Substitutions in a nanobody against a bacterial winged helix-turn-helix protein

The target, a winged helix-turn-helix domain-containing protein: MAHDPQRQIAAYFRKGGRLTVKRAWDMFGTTELRRIVSRLRKGGMDIVSRWVSIETRDGRQQRVKEYSRTDYIVCHVKKNYGQNLLNTV

The starting nanobody: EVQLQASGGGFVQPGGSLRLSCAASGSISSFSLVGWFRQAPGKEREFVSAIAVSGSGRSYYADSVKGRFTISRDNSKNTVYLQMNSLRAEDTATYYCAPEGAFFNPDDSRYWGQGTQVTVSS

Folding the sequences together gives this model.
Amino acid sequence: MAHDPQRQIAAYFRKGGRLTVKRAWDMFGTTELRRIVSRLRKGGMDIVSRWVSIETRDGRQQRVKEYSRTDYIVCHVKKNYGQNLLNTV
Amino acid sequence: EVQLQASGGGFVQPGGSLRLSCAASGSISSFSLVGWFRQAPGKEREFVSAIAVSGSGRSYYADSVKGRFTISRDNSKNTVYLQMNSLRAEDTATYYCAPEGAFFNPDDSRYWGQGTQVTVSS
């Protein structure tokens, strides 16, 4: 009960956090980010994913999947379509 | 691989209504977000509306359609709907539905199928 990476990750996403599998291991000690995301989605949290580039230890670029709340799409709609999103909850 | 197909377009007079359907070839909840986009001849593609399909069901609308269009989902039928009311000539376009990747990578042609034509004219 003291170590609950799903609860910790849920709180992190609610604060606007973004996670890759590596960051989930580094920050929360879990290898189960994909499973946790699936469970959070079923529980009603709106989570999107995208490919991002990260720098490896040897200075090379690697593409990995990054998860975040859906609100992250707002800036991409403005950037890629020149439009504002109107959110209805 | 799950694919999305738009249908339900047609010809309608100004002030009329249409309902578009976006059917998935498998489980629509395998996506997190499904969006509607449209493109008129000679214009850039624009965002219309989106709905969360694997979460809360939160909806999003472009300013130009707010109050006239309603997006909804029926995950048991693997389908997203766009109810379009109070249609105007400016709504004339080909309408497409696409998953969340289309928000990040609009130049990836794999998101854009044939679409469904909506024509609003007197």
């Amino acid at each position: 009960m003291a170590h609950d990476p799903q609860r910790q990750i849920a709180a992190y996403f609610r604060k606007g956090g973004r996670l890759t599998v590596k960051r989930a291991w580094d920050m929360f000690g879990t290898t189960e980010l994909r499973r946790i995301v699936s469970r959070l989605r079923k529980g009603g949290m709106d989570i999107v994913s995208r490919w991002v580039s990260i720098e490896t230890r040897d200075g090379r670029q690697q593409r990995v999947k990054e998860y975040s709340r859906t609100d992250y799409i707002v800036c991409h709609v403005k950037k890629n379509y020149g439009q504002n999103l109107l959110n209805t909850v | 691989e799950v694919q999305l197909q738009a249908s339900g377009g047609g010809f309608v007079q100004p002030g009329g209504s249409l309902r578009l359907s976006c059917a998935a070839s498998g489980s629509i909840s395998s996506f997190s977000l499904v969006g509607w986009f449209r493109q008129a001849p000679g214009k850039e593609r624009e965002f219309v509306s989106a709905i969360a399909v694997s979460g809360s069901g939160r909806s999003y609308y472009a300013d130009s359609v707010k109050g006239r269009f309603t997006i909804s989902r029926d995950n048991s039928k693997n389908t997203v709907y766009l109810q379009m009311n109070s249609l105007r000539a400016e709504d004339t376009a080909t309408y497409y539905c696409a998953p969340e990747g289309a928000f990040f990578n609009p130049d990836d042609s794999r998101y854009w199928g044939q679409g469904t034509q909506v024509t609003v004219s007197s």

The site centers on the target's helical stretch from Thr70 to Tyr81, with the strand from Ile47 to Arg50 and neighboring loops. The binder's CDR3 lies against the helix, CDR2 reaches the loop around target Asp46, and framework residues meet target Tyr81, Leu85 and Leu86. Numbering is sequential along each chain, not by an antibody scheme. All structures and binding outcomes here are computed predictions, and none comes from an assay.

1. E100T replaces a CDR3 glutamate that rests against target Val48. This substitution is predicted to underperform the starting design. The mutant cannot be placed reliably, though threonine may simply be too short to reach the valine.

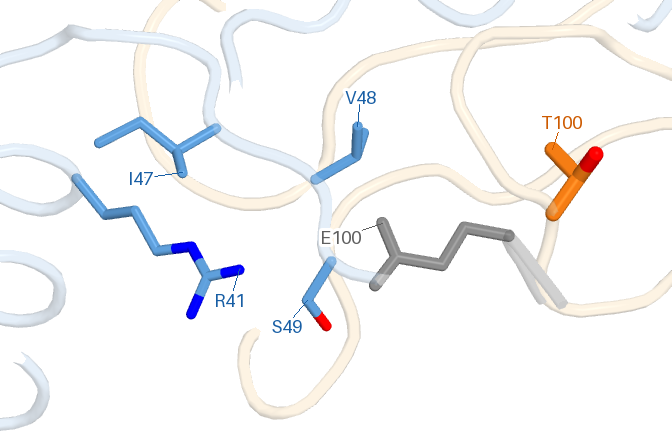
E100T near target Arg41, Val48 and Ser49, with the old side chain gray, the new one orange and target residues blue. In every panel, a dashed line is a polar contact in that particular model; only those that persist from model to model count as bonds in the text.

2. S32D and L33I in CDR1 come with A52G and S54R in CDR2. Ser32 hydrogen-bonds to the target's Ile47 backbone, Leu33 contacts target Thr70, Ala52 meets target Asp46, and Ser54 grazes target Arg41, Lys42 and Met45. The mutant is a keeper, predicted to bind better, and becomes the working design. Asp32 lies against target Arg50 and hydrogen-bonds to Tyr72, while Ile33 meets target Ile73. Gly52 has no stable contact, and Arg54 brings like charge near target Arg50. No single substitution can take the credit.

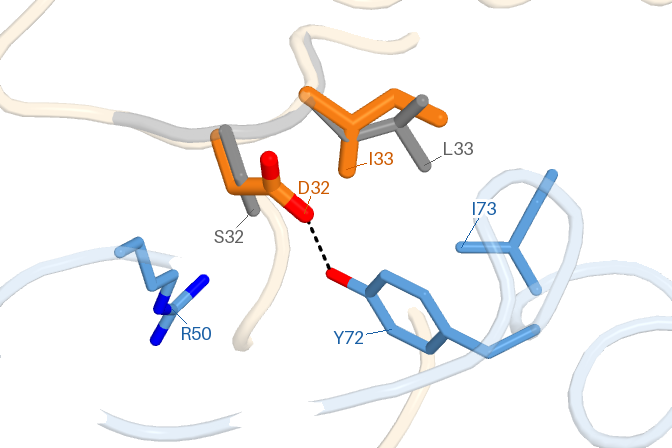
S32D and L33I with target Arg50, Tyr72 and Ile73.

3. D32W replaces the aspartate touching target Arg50 and Tyr72. Were the binder to take it on, the predicted result would be a large loss of binding. No dependable pose emerges, but a bulky, neutral indole plausibly suits this basic spot less than a carboxylate does.

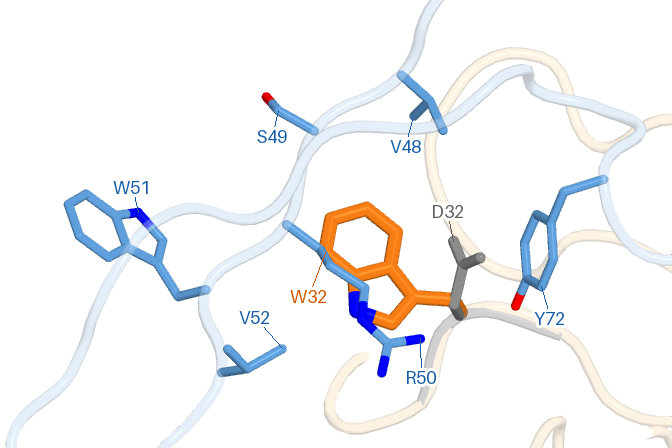
D32W with target Val48, Arg50 and Tyr72.

4. F103K changes a CDR3 ring that lies on target Ile73 and Val77 while its backbone hydrogen-bonds to Asn80. The mutant is predicted to bind far worse. Its position is uncertain; putting a charge against two aliphatic side chains is the likely cost.

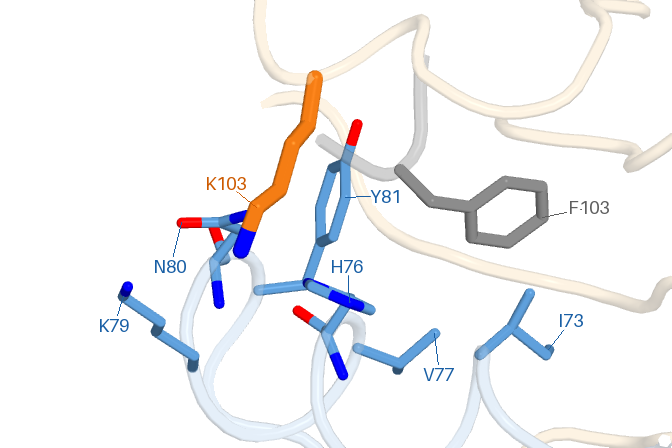
F103K with target Ile73, Val77 and Asn80.

5. A102Y enlarges a CDR3 residue whose backbone hydrogen-bonds to target Tyr81. It is predicted to underperform the working design. The bond survives and the ring adds nothing, so the contacts leave the loss unexplained.

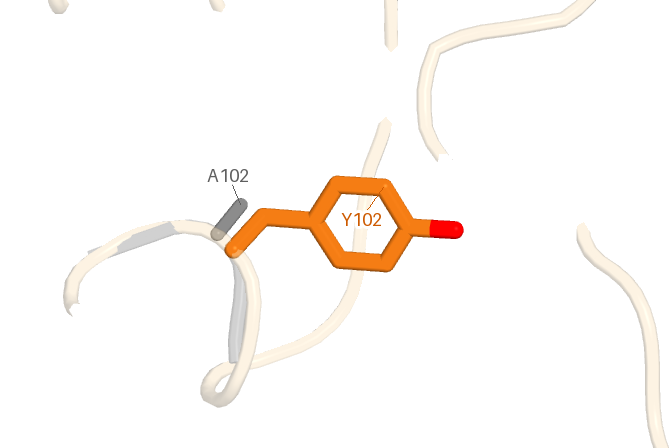
A102Y, with no target residue close enough to draw.

6. D32E, A50T, R54Y and S59Y come together. Asp32 touches target Arg50 and Tyr72, Ala50 grazes target Ile73, Arg54 is near target Arg50, and Ser59's backbone bonds to target Thr88. The mutant is dropped, with weaker binding predicted. Without a reliable pose, the cause cannot be narrowed down.

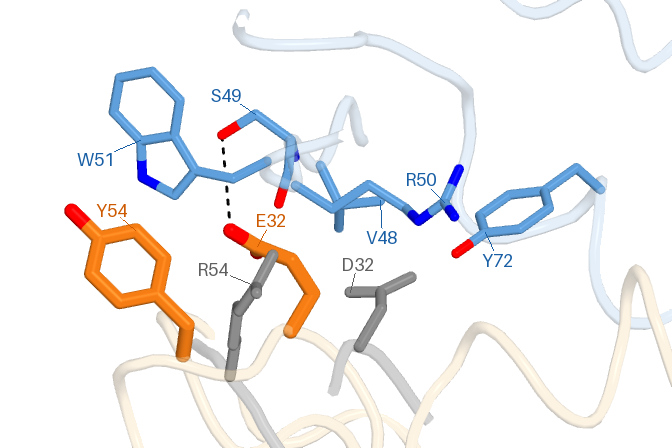
D32E and R54Y with target Arg50, Trp51 and Tyr72.

7. F104N replaces a CDR3 ring now lying against target Arg18, Tyr72 and His76. Adopting it would bring a predicted loss of binding. Asn104 touches and hydrogen-bonds to target His76 alone, which probably cannot repay the ring's broader coverage.

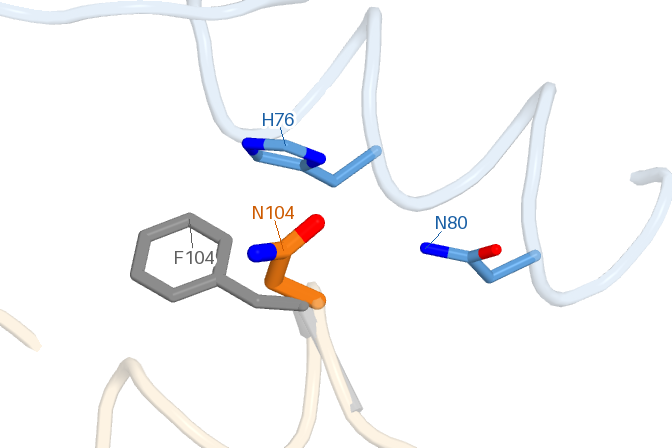
F104N with target His76 and Asn80.

8. R54Q changes the CDR2 arginine that sits near target Arg50. The mutant is predicted to bind better and becomes the working design. Gln54 only brushes target Arg50 and Trp51, so the gain likely comes from relieving repulsion. In this design, binder Asp32 also forms a salt bridge with target Arg50.

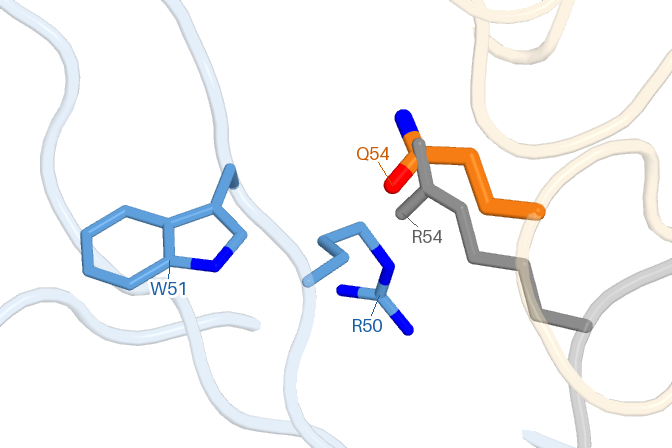
R54Q with target Arg50 and Trp51.

9. D32Y, I33L, E100Q and F104Y span CDR1 and CDR3. All four original residues reach target Tyr72, Glu100 only faintly, and Asp32 also pairs with target Arg50. The set is predicted to fall far short of the working design. No trustworthy pose results; removing two negative charges near target arginines may contribute.

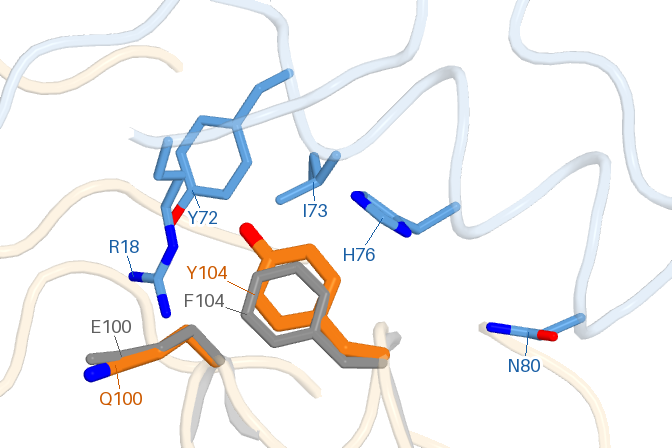
F104Y and E100Q with target Arg18, Tyr72 and His76.

10. R58P replaces a CDR2 arginine resting on target Thr70. The mutant is dropped, predicted to bind far worse. It cannot be positioned with confidence, but proline removes a backbone NH and restricts the chain, which could distort the loop.

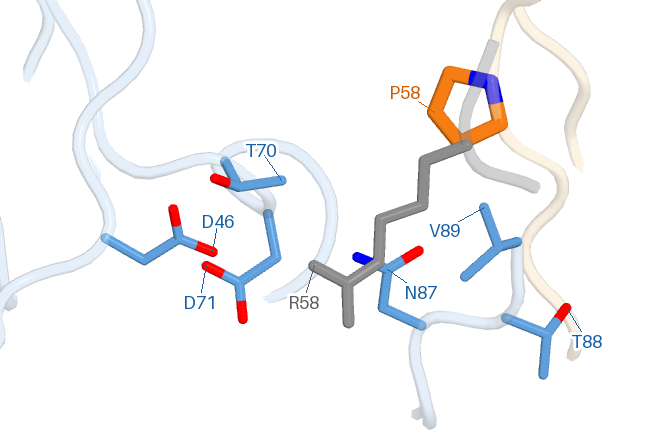
R58P with target Asp46, Thr70 and Asp71.

11. A102L, F103L, F104T and P106M rework CDR3, where the original residues together contact target Arg18 and the helix from Tyr72 to Tyr81. Taking them on would mean a large predicted loss of binding. The pose is unresolved, and losing both rings along with the proline's rigidity is a plausible cause.

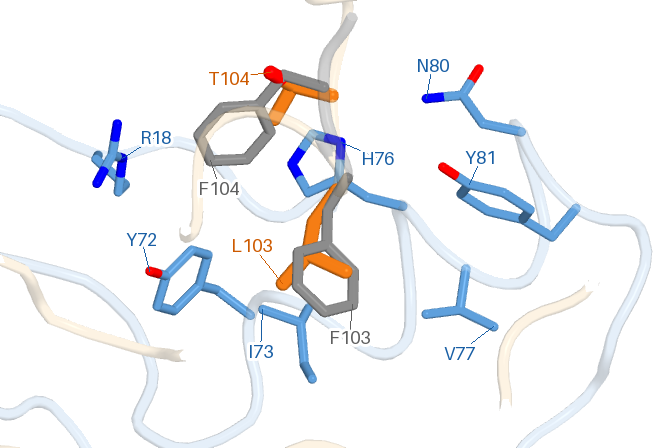
F104T and F103L with target Tyr72, Ile73, His76 and Val77.

12. D32S and I33L, at residues touching target Arg50, Tyr72 and Ile73, join F103L and F104Y, at the two rings on the target helix. The mutant is predicted to bind worse. Ser32 meets target Val48 with no salt bridge, and Leu33 only skims the surface. Leu103 trades target Val77 for Val74, while Tyr104 lies on target Arg50, Ile73 and His76. Framework contacts shift too, so no one change can be blamed.

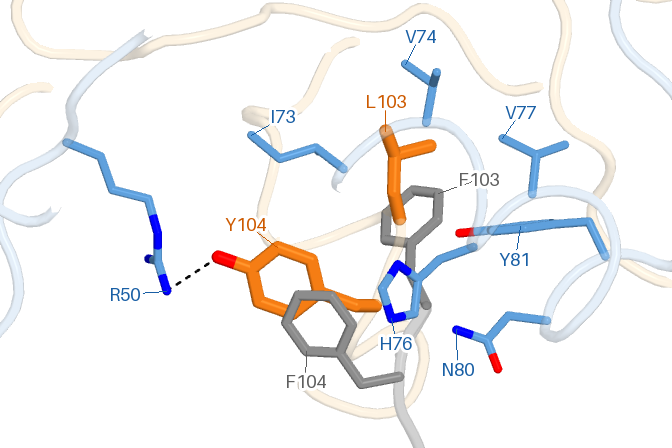
F103L and F104Y with target Arg50, Ile73, Val74 and His76.

13. F103D replaces the ring covering target Ile73 and Val77. It is predicted to underperform the working design by a wide margin. Asp103 keeps the backbone bond to target Asn80 but leaves both aliphatic residues for His76, and neighboring contacts rearrange. As with lysine, a charge seems ill suited to this hydrophobic patch.

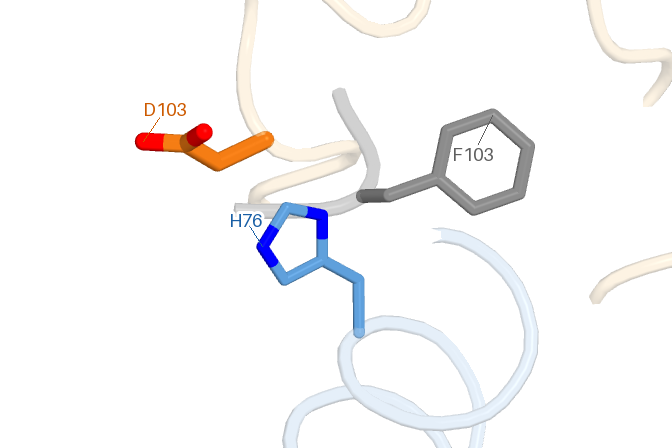
F103D with target His76.

14. R58K and S59D, at residues touching target Thr70 and grazing Asn87 respectively, accompany A102L and F103Y on the target helix. The mutant is dropped, with far weaker binding predicted. Lys58 holds target Thr70 and adds Asn87, but Asp59, Leu102 and Tyr103 make only glancing contact, and binder Phe104 loses target Arg18 and Tyr72. A loosened CDR3 may be responsible, though no substitution is isolated.

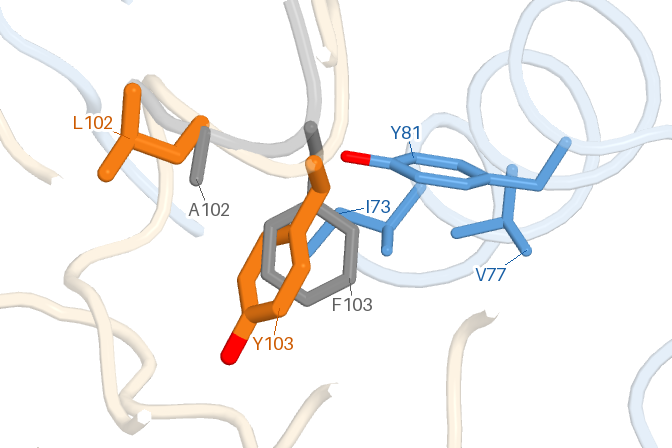
F103Y and A102L with target Ile73, Val77 and Tyr81.

15. D32W returns, now with Gln54 present and Asp32 salt-bridged to target Arg50 and hydrogen-bonded to Tyr72. Were the binder to adopt it, the predicted result would be weaker binding. Trp32 lies against both target residues but makes neither polar interaction, suggesting that bulk cannot replace them.

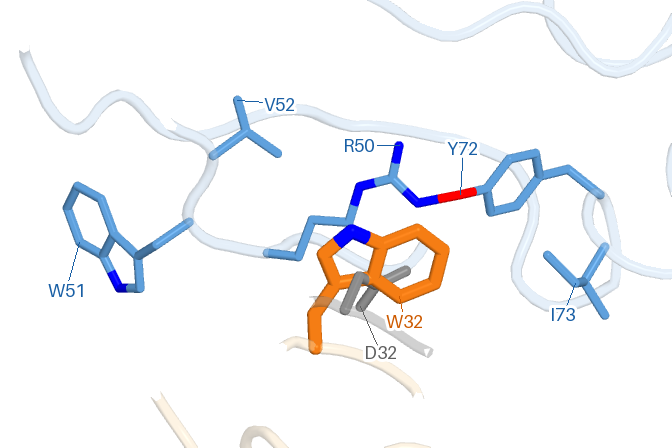
D32W with target Arg50, Trp51 and Tyr72.

16. V53I adds a carbon to a CDR2 residue with no stable target contact. The mutant is predicted to bind far better and becomes the working design. Ile53 merely grazes target Asp46, but binder Asp32 leaves target Arg50 and Tyr72 to form a salt bridge with Arg41, touch Val48 and hydrogen-bond to the Ser49 backbone. The benefit appears indirect, perhaps from a reseating of the loops.

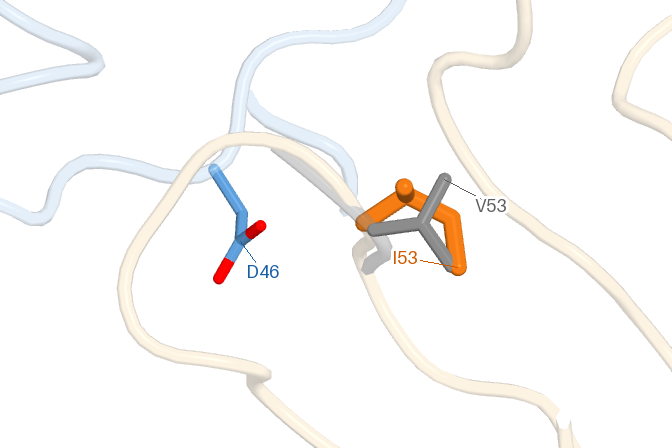
V53I with target Asp46.

17. G101A adds a methyl group at a CDR3 position with no lasting target contact. It is predicted to fall far below the working design. Ala101 makes no stable contact either, so the interface offers no explanation; the loop may need a conformation that glycine adopts more easily.

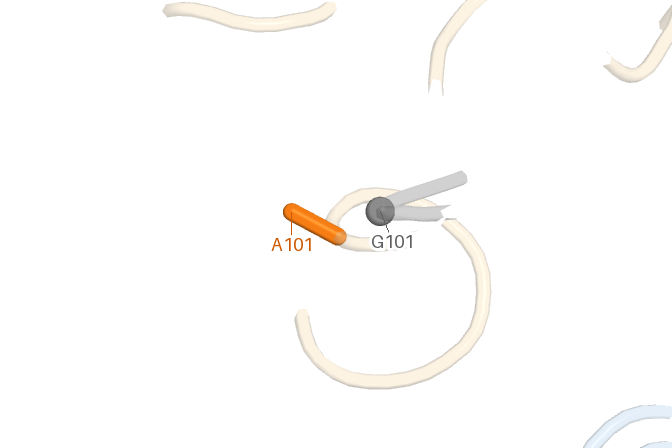
G101A, with no target residue close enough to draw.

The best design is mutant 16, carrying S32D, L33I, A52G, V53I and S54Q relative to the start. It is predicted to bind far better than the starting nanobody, with a confidently modelled interface.

Its sequence: EVQLQASGGGFVQPGGSLRLSCAASGSISSFDIVGWFRQAPGKEREFVSAIGIQGSGRSYYADSVKGRFTISRDNSKNTVYLQMNSLRAEDTATYYCAPEGAFFNPDDSRYWGQGTQVTVSS

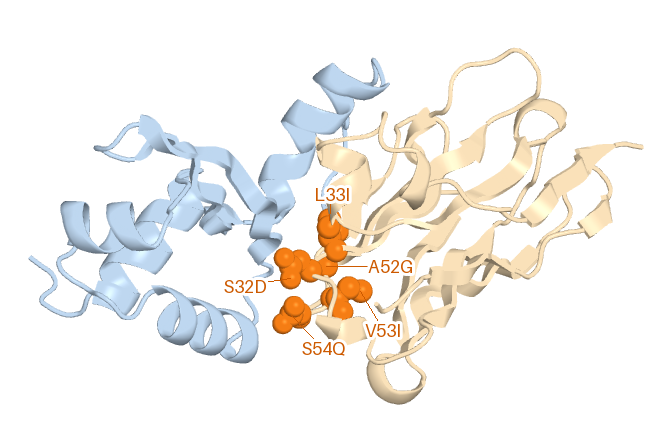
The final complex, with the target pale blue, the binder pale orange and side chains that differ from the start as orange spheres.

The predictions favor a binder that covers the target helix with aromatic rings: Phe103 on target Ile73 and Val77, and Phe104 on target Val48, Arg50, Tyr72 and His76. Beside the basic strand they favor aspartate at binder position 32, paired with target Arg41, and neutral glutamine over arginine at 54. Isoleucine is preferred to valine at 53, despite making little contact itself.

In the final model, binder Ile33 meets target Thr70 and Ile73, the CDR2 backbone hydrogen-bonds to target Gly44 and Asp46, and binder Arg58 pairs with target Asp71. Framework Phe37, Phe47 and Tyr60 add broad coverage of the helix and the following loop, although their importance is untested. The predictions argue against charge at binder position 103, asparagine at 104, tryptophan at 32 and proline at 58, and for leaving Glu100, Gly101 and Ala102 as they are.